# Tuning a nanobody against phosphocarrier protein HPr

The target is the bacterial phosphocarrier protein HPr: MKHEQTFTIINRLGLHARAAAKFVTTASQFNADIHVSRDSRQVNGKSIMGVMMLAAAKGTEIEVTAEGDDAESALQAIGELIANFFGEGQ

The starting nanobody, numbered sequentially rather than by an antibody scheme: AVQLQASGGGFVQPGGSLRLSCAASGFTSSIGVMGWFRQAPGKEREFVSYIALVTGDPYYADSVKGRFTISRDNSKNTVYLQMNSLRAEDTATYYCAKRGLLRSGNKYTYEDYWGQGTQVTVSS

Predicted complex (target, then binder):
């Protein structure tokens, strides 16, 4: 069904181009429809340009909505990616 | 009580190998990342490797890529770091670390946990 979770961006550079690409790569592994919101601005979570336009810096909260049979798994994968600083080490 | 128990350190010559283990116990959440940081005398602690516990995706610091391999055994709540082609600059205390995702309502929060270190010494 529909699942929604709030995450805080914790990597040093935030949701910049490289992190946005990894976000989209991770989100695209799932069939669920994924949307990301910041400050009432909602974008397609499977669009690199969309995710980059959020400009979410370190400390910013984002709301991720996933809708589909694998929605919970998608949110868990996205959460682990963020917890790992989008693979940036910091 | 939550615990991270690191083991497998020791003395090796340059070019040698060691395998570190870290067993997790007492955790209520299985979502997050687990892995290793290291600290040499007089230096700041630096990231070595993490592995995502649900997805299995590994991540490495540039300084260890191609030489170290992280893996997991979720049935034992254990992660492993296979360290090959060791160099003098790999000498450090290695700390097991976990960053867990905890769910509170509609929000995930992050909690960091640290184990005691295990010494790795690479010396000719």
């Amino acid at each position: 069904m529909k699942h929604e979770q709030t995450f805080t961006i914790i990597n040093r550079l935030g949701l910049h181009a490289r992190a946005a690409a990894k976000f989209v790569t991770t989100a695209s592994q799932f069939n669920a429809d994924i949307h990301v919101s910041r400050d009432s601005r909602q974008v397609n979570g499977k669009s690199i340009m969309g995710v980059m336009m959020l400009a979410a810096a370190k400390g910013t909260e984002i709301e991720v909505t996933a809708e589909g049979d694998d929605a919970e798994s998608a949110l868990q994968a996205i959460g682990e990616l963020i917890a790992n600083f989008f693979g940036e080490g910091q | 009580a939550v615990q991270l128990q690191a083991s497998g350190g020791g003395f090796v010559q340059p070019g040698g190998s060691l395998r570190l283990s870290c067993a997790a116990s007492g955790f209520t959440s299985s979502i997050g990342v687990m892995g290793w940081f290291r600290q040499a005398p007089g230096k700041e602690r630096e990231f070595v490797s993490y592995i995502a516990l649900v997805t299995g995706d590994p991540y490495y610091a540039d300084s260890v890529k191609g030489r170290f391999t992280i893996s997991r055994d979720n049935s034992k709540n254990t992660v492993y770091l296979q360290m090959n082609s060791l160099r003098a600059e790999d000498t450090a205390t290695y700390y097991c670390a976990k960053r867990g995702l905890l769910r509170s309502g509609n929000k995930y929060t992050y909690e960091d946990y640290w184990g005691q270190g295990t010494q790795v010494t690479v010396s000719s």

All structures and binding outcomes here are a model's predictions, not measurements.

## Step 1

What happens with Y110→S, in the nanobody's CDR3? Predicted binding is sharply reduced. The tyrosine lies against HPr's T8, I10 and A83 and hydrogen-bonds to the T8 backbone. With serine, the model finds no convincing way to dock the nanobody, probably because so short a side chain cannot span that patch. The starting design remains the parent, the best design so far and the base for the next swap.

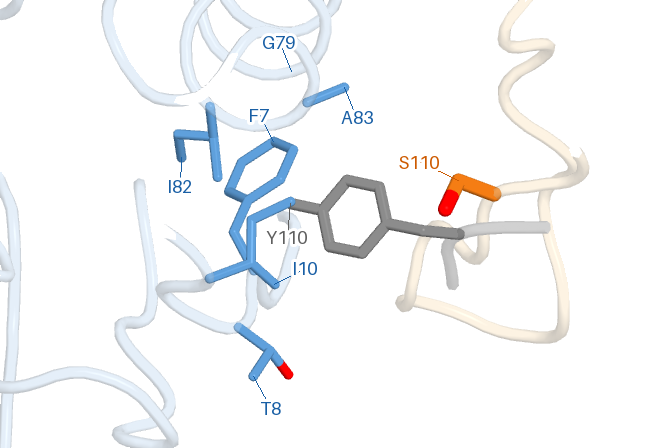
Y110→S beside HPr's T8, I10 and A83, with the old side chain gray, the new one orange and target residues blue. Only one of the repeated predictions is pictured each time, with dashes for its possible hydrogen bonds; the text follows the consensus of the predictions, so the two can differ.

## Step 2

How does I31→R + K107→I, in CDR1 and CDR3, fare? It brings a large predicted loss, with no reliable placement on HPr. In the parent, I31 touches the target's Q76 and E80, while K107 forms a salt bridge with its E61. Isoleucine cannot keep that charge pair, but either swap could be responsible.

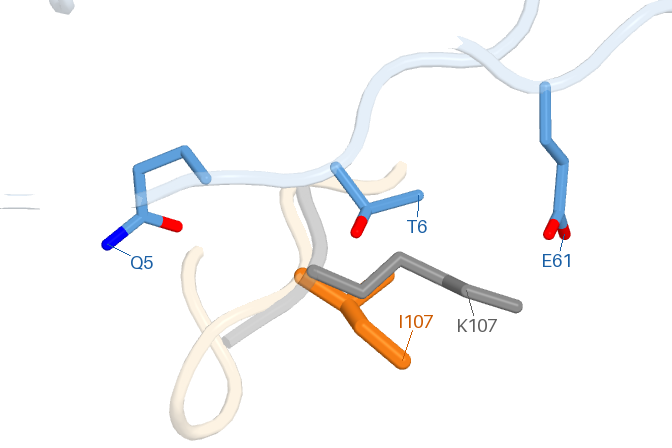
K107→I with HPr's Q5, T6 and E61.

## Step 3

What does G32→K do in CDR1? It is predicted to destabilize the complex severely. The glycine's backbone hydrogen-bonds to HPr's E80, and such a close approach may leave no room for lysine. The variant gives no trustworthy structure in which to check this.

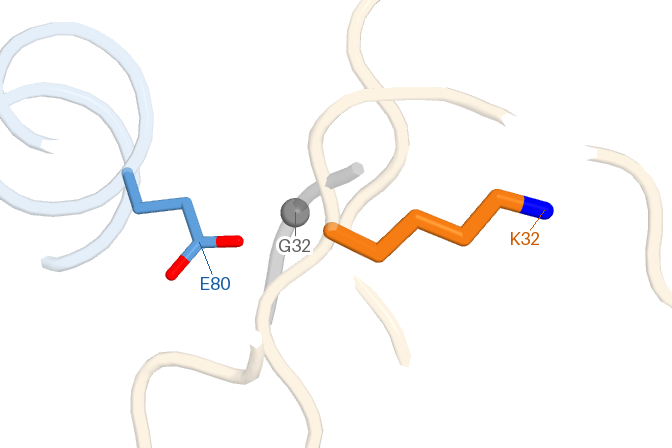
G32→K next to HPr's E80.

## Step 4

And a lysine in CDR3, N106→K? Predicted binding is essentially unchanged, so the parent stays. Both residues make a backbone-to-backbone hydrogen bond with HPr's T6, a contact that needs no particular side chain.

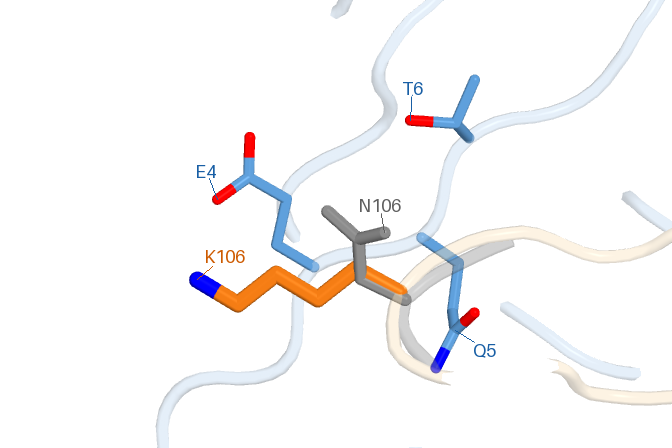
N106→K alongside HPr's E4, Q5 and T6.

## Step 5

What follows from R99→F, also in CDR3? The nanobody is far less likely to bind, by the model, and its position becomes uncertain. Arginine rests against the target's I10, A83 and F85 and hydrogen-bonds to the A83 backbone. Phenylalanine offers nonpolar surface, but the site may need arginine's flexible reach and polar tip.

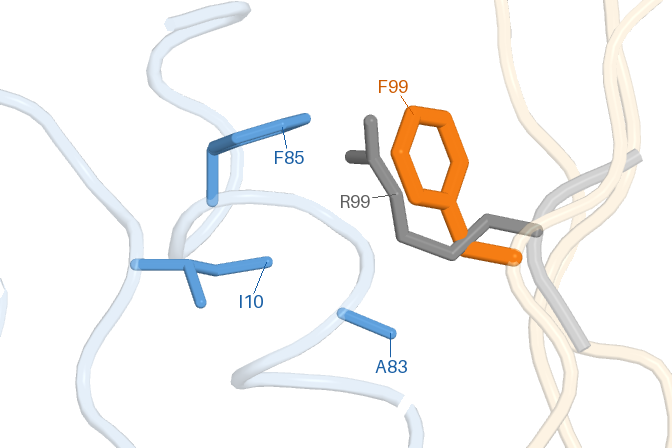
R99→F among HPr's I10, A83 and F85.

## Step 6

How does Y110→E compare with the parent? It is predicted to be highly damaging, and no credible complex emerges. Glutamate is longer than serine, but it would put a charge where the ring meets HPr's nonpolar I10 and A83. Both results suggest that the ring matters.

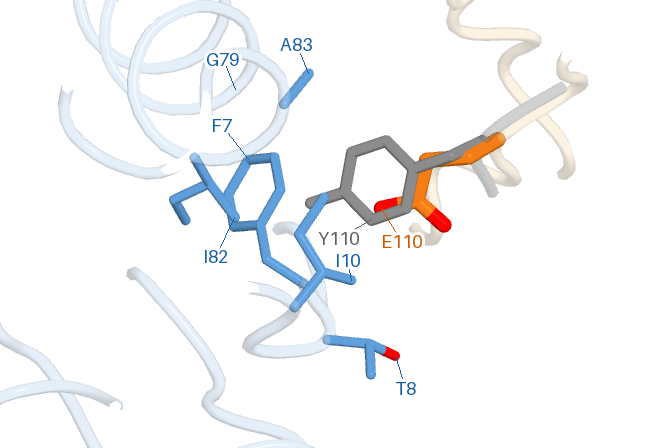
Y110→E near HPr's T8, I10 and A83.

## Step 7

What comes of L101→F, exchanging one nonpolar CDR3 residue for another? A steep predicted loss follows. Leucine sits against G79 in an HPr helix, where the lack of a side chain allows close packing. A rigid ring may not fit there, though the variant cannot be placed firmly enough to tell.

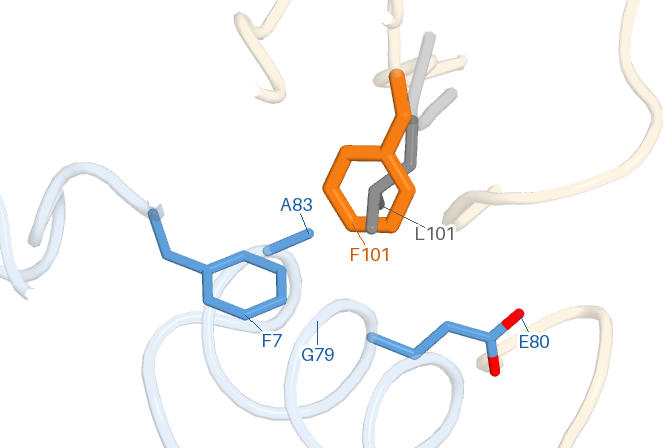
L101→F with HPr's F7, G79, E80 and A83.

## Step 8

Does N106→S make a difference? It is predicted to be tolerated, with no clear gain, and is not kept. Serine preserves the backbone hydrogen bond to HPr's T6, just as lysine does.

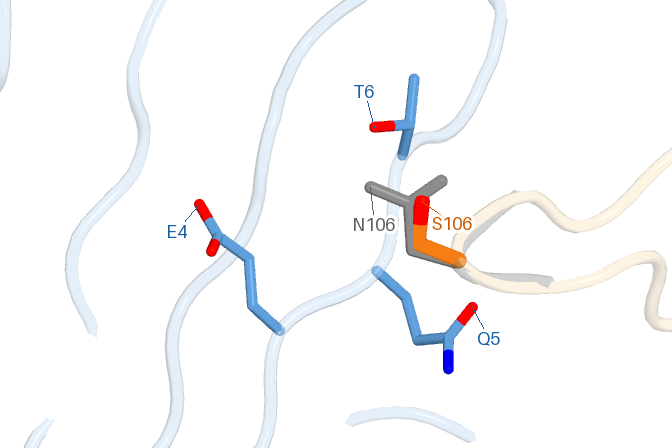
N106→S beside HPr's E4, Q5 and T6.

## Step 9

What is the effect of Y50→D in CDR2? Predicted binding is improved. Tyrosine simply leans on the target's N84, whereas aspartate hydrogen-bonds to it. An asparagine amide is a good donor for a carboxylate, which plausibly explains the gain. This design becomes the parent.

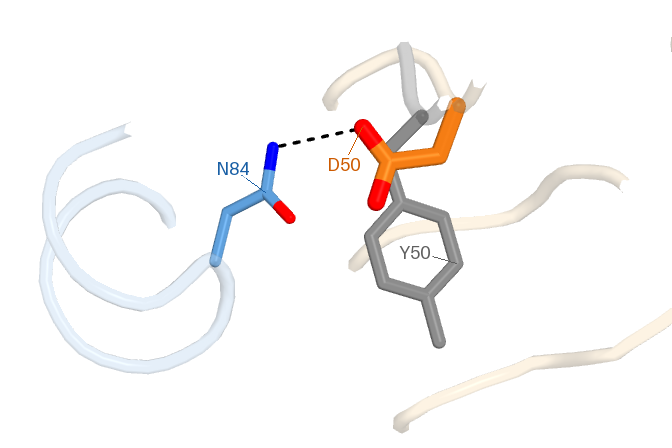
Y50→D next to HPr's N84.

## Step 10

With D50 in the nanobody, what does Y110→S do now? Predicted binding is reduced, though less drastically than in step 1. Serine makes no lasting contact with the target, giving up tyrosine's hold on T8, I10 and A83.

The effect seems to spread along CDR3. The nanobody's Y108 loses its backbone bond to HPr's T6, and R99 parts from HPr's I10, although L101 gains contact with HPr's E80. The parent keeps its tyrosine.

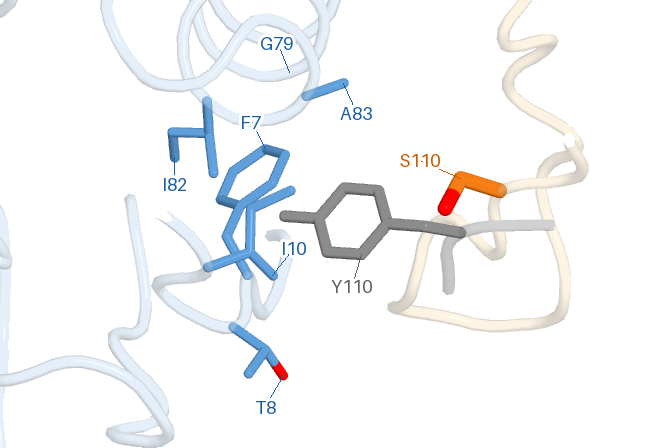
Y110→S with HPr's T8, I10 and A83.

## Step 11

Where does I31→Y + V54→K, in CDR1 and CDR2, lead? The pair is predicted to destabilize the complex and is dropped. Both new side chains hydrogen-bond to HPr's Q76, and the lysine also bonds to its S73.

Elsewhere, the nanobody's L101 picks up the target's E80, but its Y59, R99 and Y110 lose packing against the target's N84, I10 and T8, respectively. New hydrogen bonds may not repay a disturbed fit, and neither swap can be singled out.

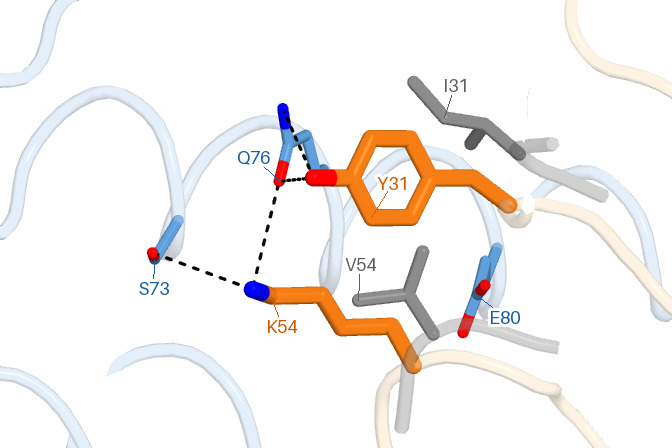
I31→Y + V54→K near HPr's S73, Q76 and E80.

## Step 12

What about N106→T + Y108→V, both in CDR3? The result is a predicted gain, and both swaps pass into the parent. Each position keeps its backbone bond to HPr's T6, and valine touches the target's Q5 and F7 as tyrosine does.

The contacts do not explain the gain: the nanobody even loses R99's packing against HPr's I10 and K107's backbone bond to HPr's Q5. Threonine and valine are β-branched and favor extended backbones, so they may suit pairing with this target strand. Their separate contributions are unknown.

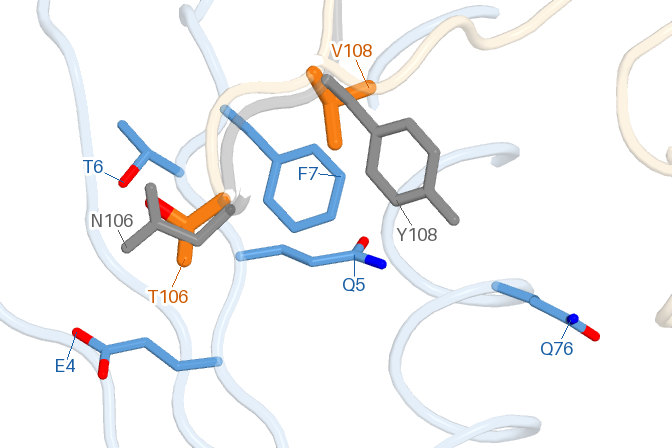
N106→T + Y108→V alongside HPr's E4, Q5, T6 and F7.

## Step 13

How does the complex respond to I31→Q in CDR1? The swap is predicted to be advantageous and is carried forward. In this parent, isoleucine touches only HPr's Q76. Glutamine keeps that contact, hydrogen-bonds to the Q76 backbone and reaches the target's E80, while the nanobody's L101 gains contact with HPr's A83. A slender side chain with a neutral polar tip appears to suit this face of the helix.

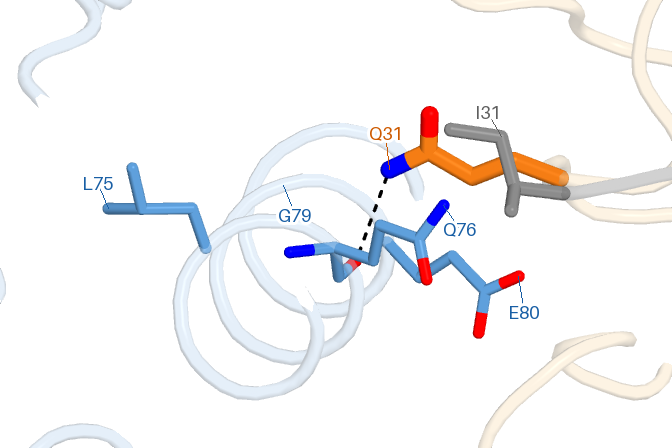
I31→Q beside HPr's L75, Q76, G79 and E80.

## Step 14

What does V54→R bring to CDR2? The nanobody is less likely to bind, by the model, so valine stays. Both residues lie against HPr's E80 and bond to it through their backbone, leaving the loss unexplained by contacts. A nearby acidic residue evidently does not guarantee that a positive charge helps.

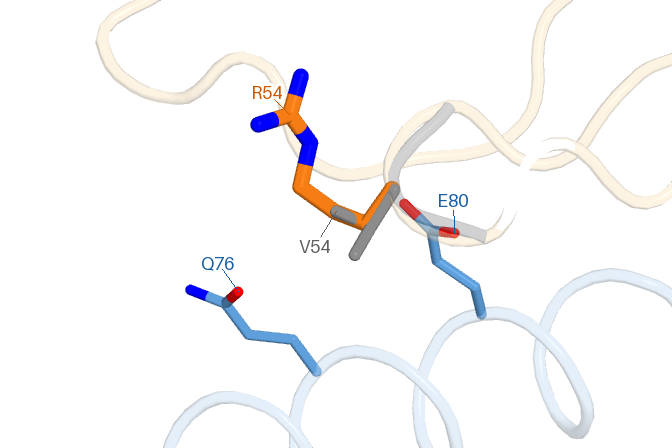
V54→R near HPr's Q76 and E80.

## Step 15

How does A52→R + R99→F, in CDR2 and CDR3, turn out? Predicted binding is greatly reduced, with no dependable bound arrangement. The small alanine fits against HPr's E80, where arginine may be too bulky, and phenylalanine cannot make R99's hydrogen bond to the target's A83. Since R99→F alone causes a large predicted loss in step 5, this pair says little about A52→R.

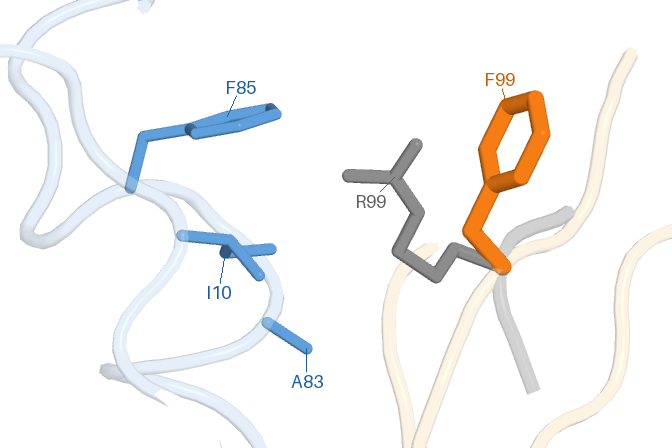
R99→F, with the variant overlaid on the earlier design's pose, near HPr's I10, A83 and F85.

## Step 16

What results from R103→Y in CDR3? It gives a predicted loss, and the parent stands. Arginine only grazes HPr's Q5, while tyrosine settles against it. That closer contact does not account for the result, and it shows that more packing need not improve a prediction.

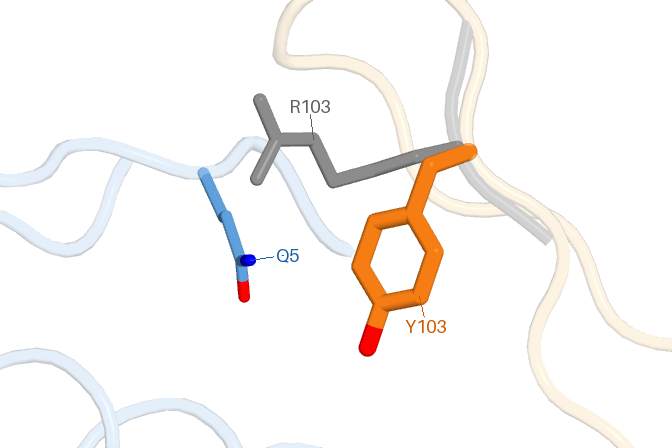
R103→Y next to HPr's Q5.

## What HPr wants from a binder

The best design, predicted to bind far better than the start, carries I31→Q + Y50→D + N106→T + Y108→V: AVQLQASGGGFVQPGGSLRLSCAASGFTSSQGVMGWFRQAPGKEREFVSDIALVTGDPYYADSVKGRFTISRDNSKNTVYLQMNSLRAEDTATYYCAKRGLLRSGTKVTYEDYWGQGTQVTVSS

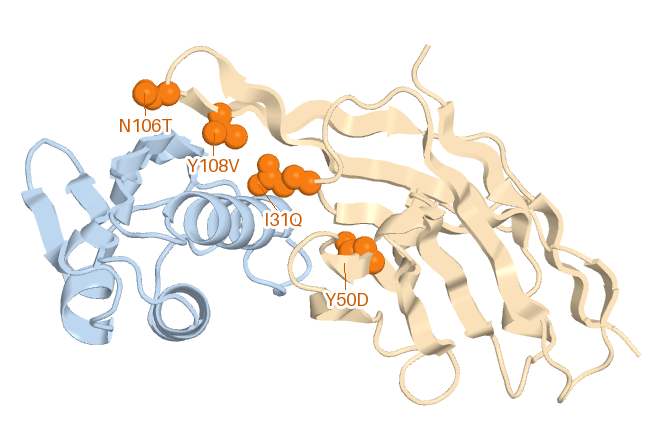
The whole final complex, with HPr pale blue, the nanobody pale orange and the side chains that differ from the start as orange spheres.

Along HPr's helix, the predictions favor a close fit around E80, which takes hydrogen bonds from the backbones of the nanobody's G32, L53, V54 and T55. They favor keeping G32 small, A52 and V54 compact, and L101 against the target's G79 and A83. Well-placed polar groups help at the edges, with the nanobody's Q31 bonding to HPr's Q76 backbone and D50 to HPr's N84.

Along HPr's strand, they favor backbone pairing with T6 from nanobody positions 106 and 108. Position 106 accepts several polar side chains, and threonine there with valine at 108 is the best combination tried. Between them, K107 keeps its salt bridge to the target's E61.

Around HPr's A83, they favor arginine at nanobody position 99 and tyrosine at 110, each combining packing with a hydrogen bond to the target's backbone. They disfavor replacing those two, adding bulk at 32 or 101, putting tyrosine at 103, or placing a positive charge at 54 merely because the target's E80 is near.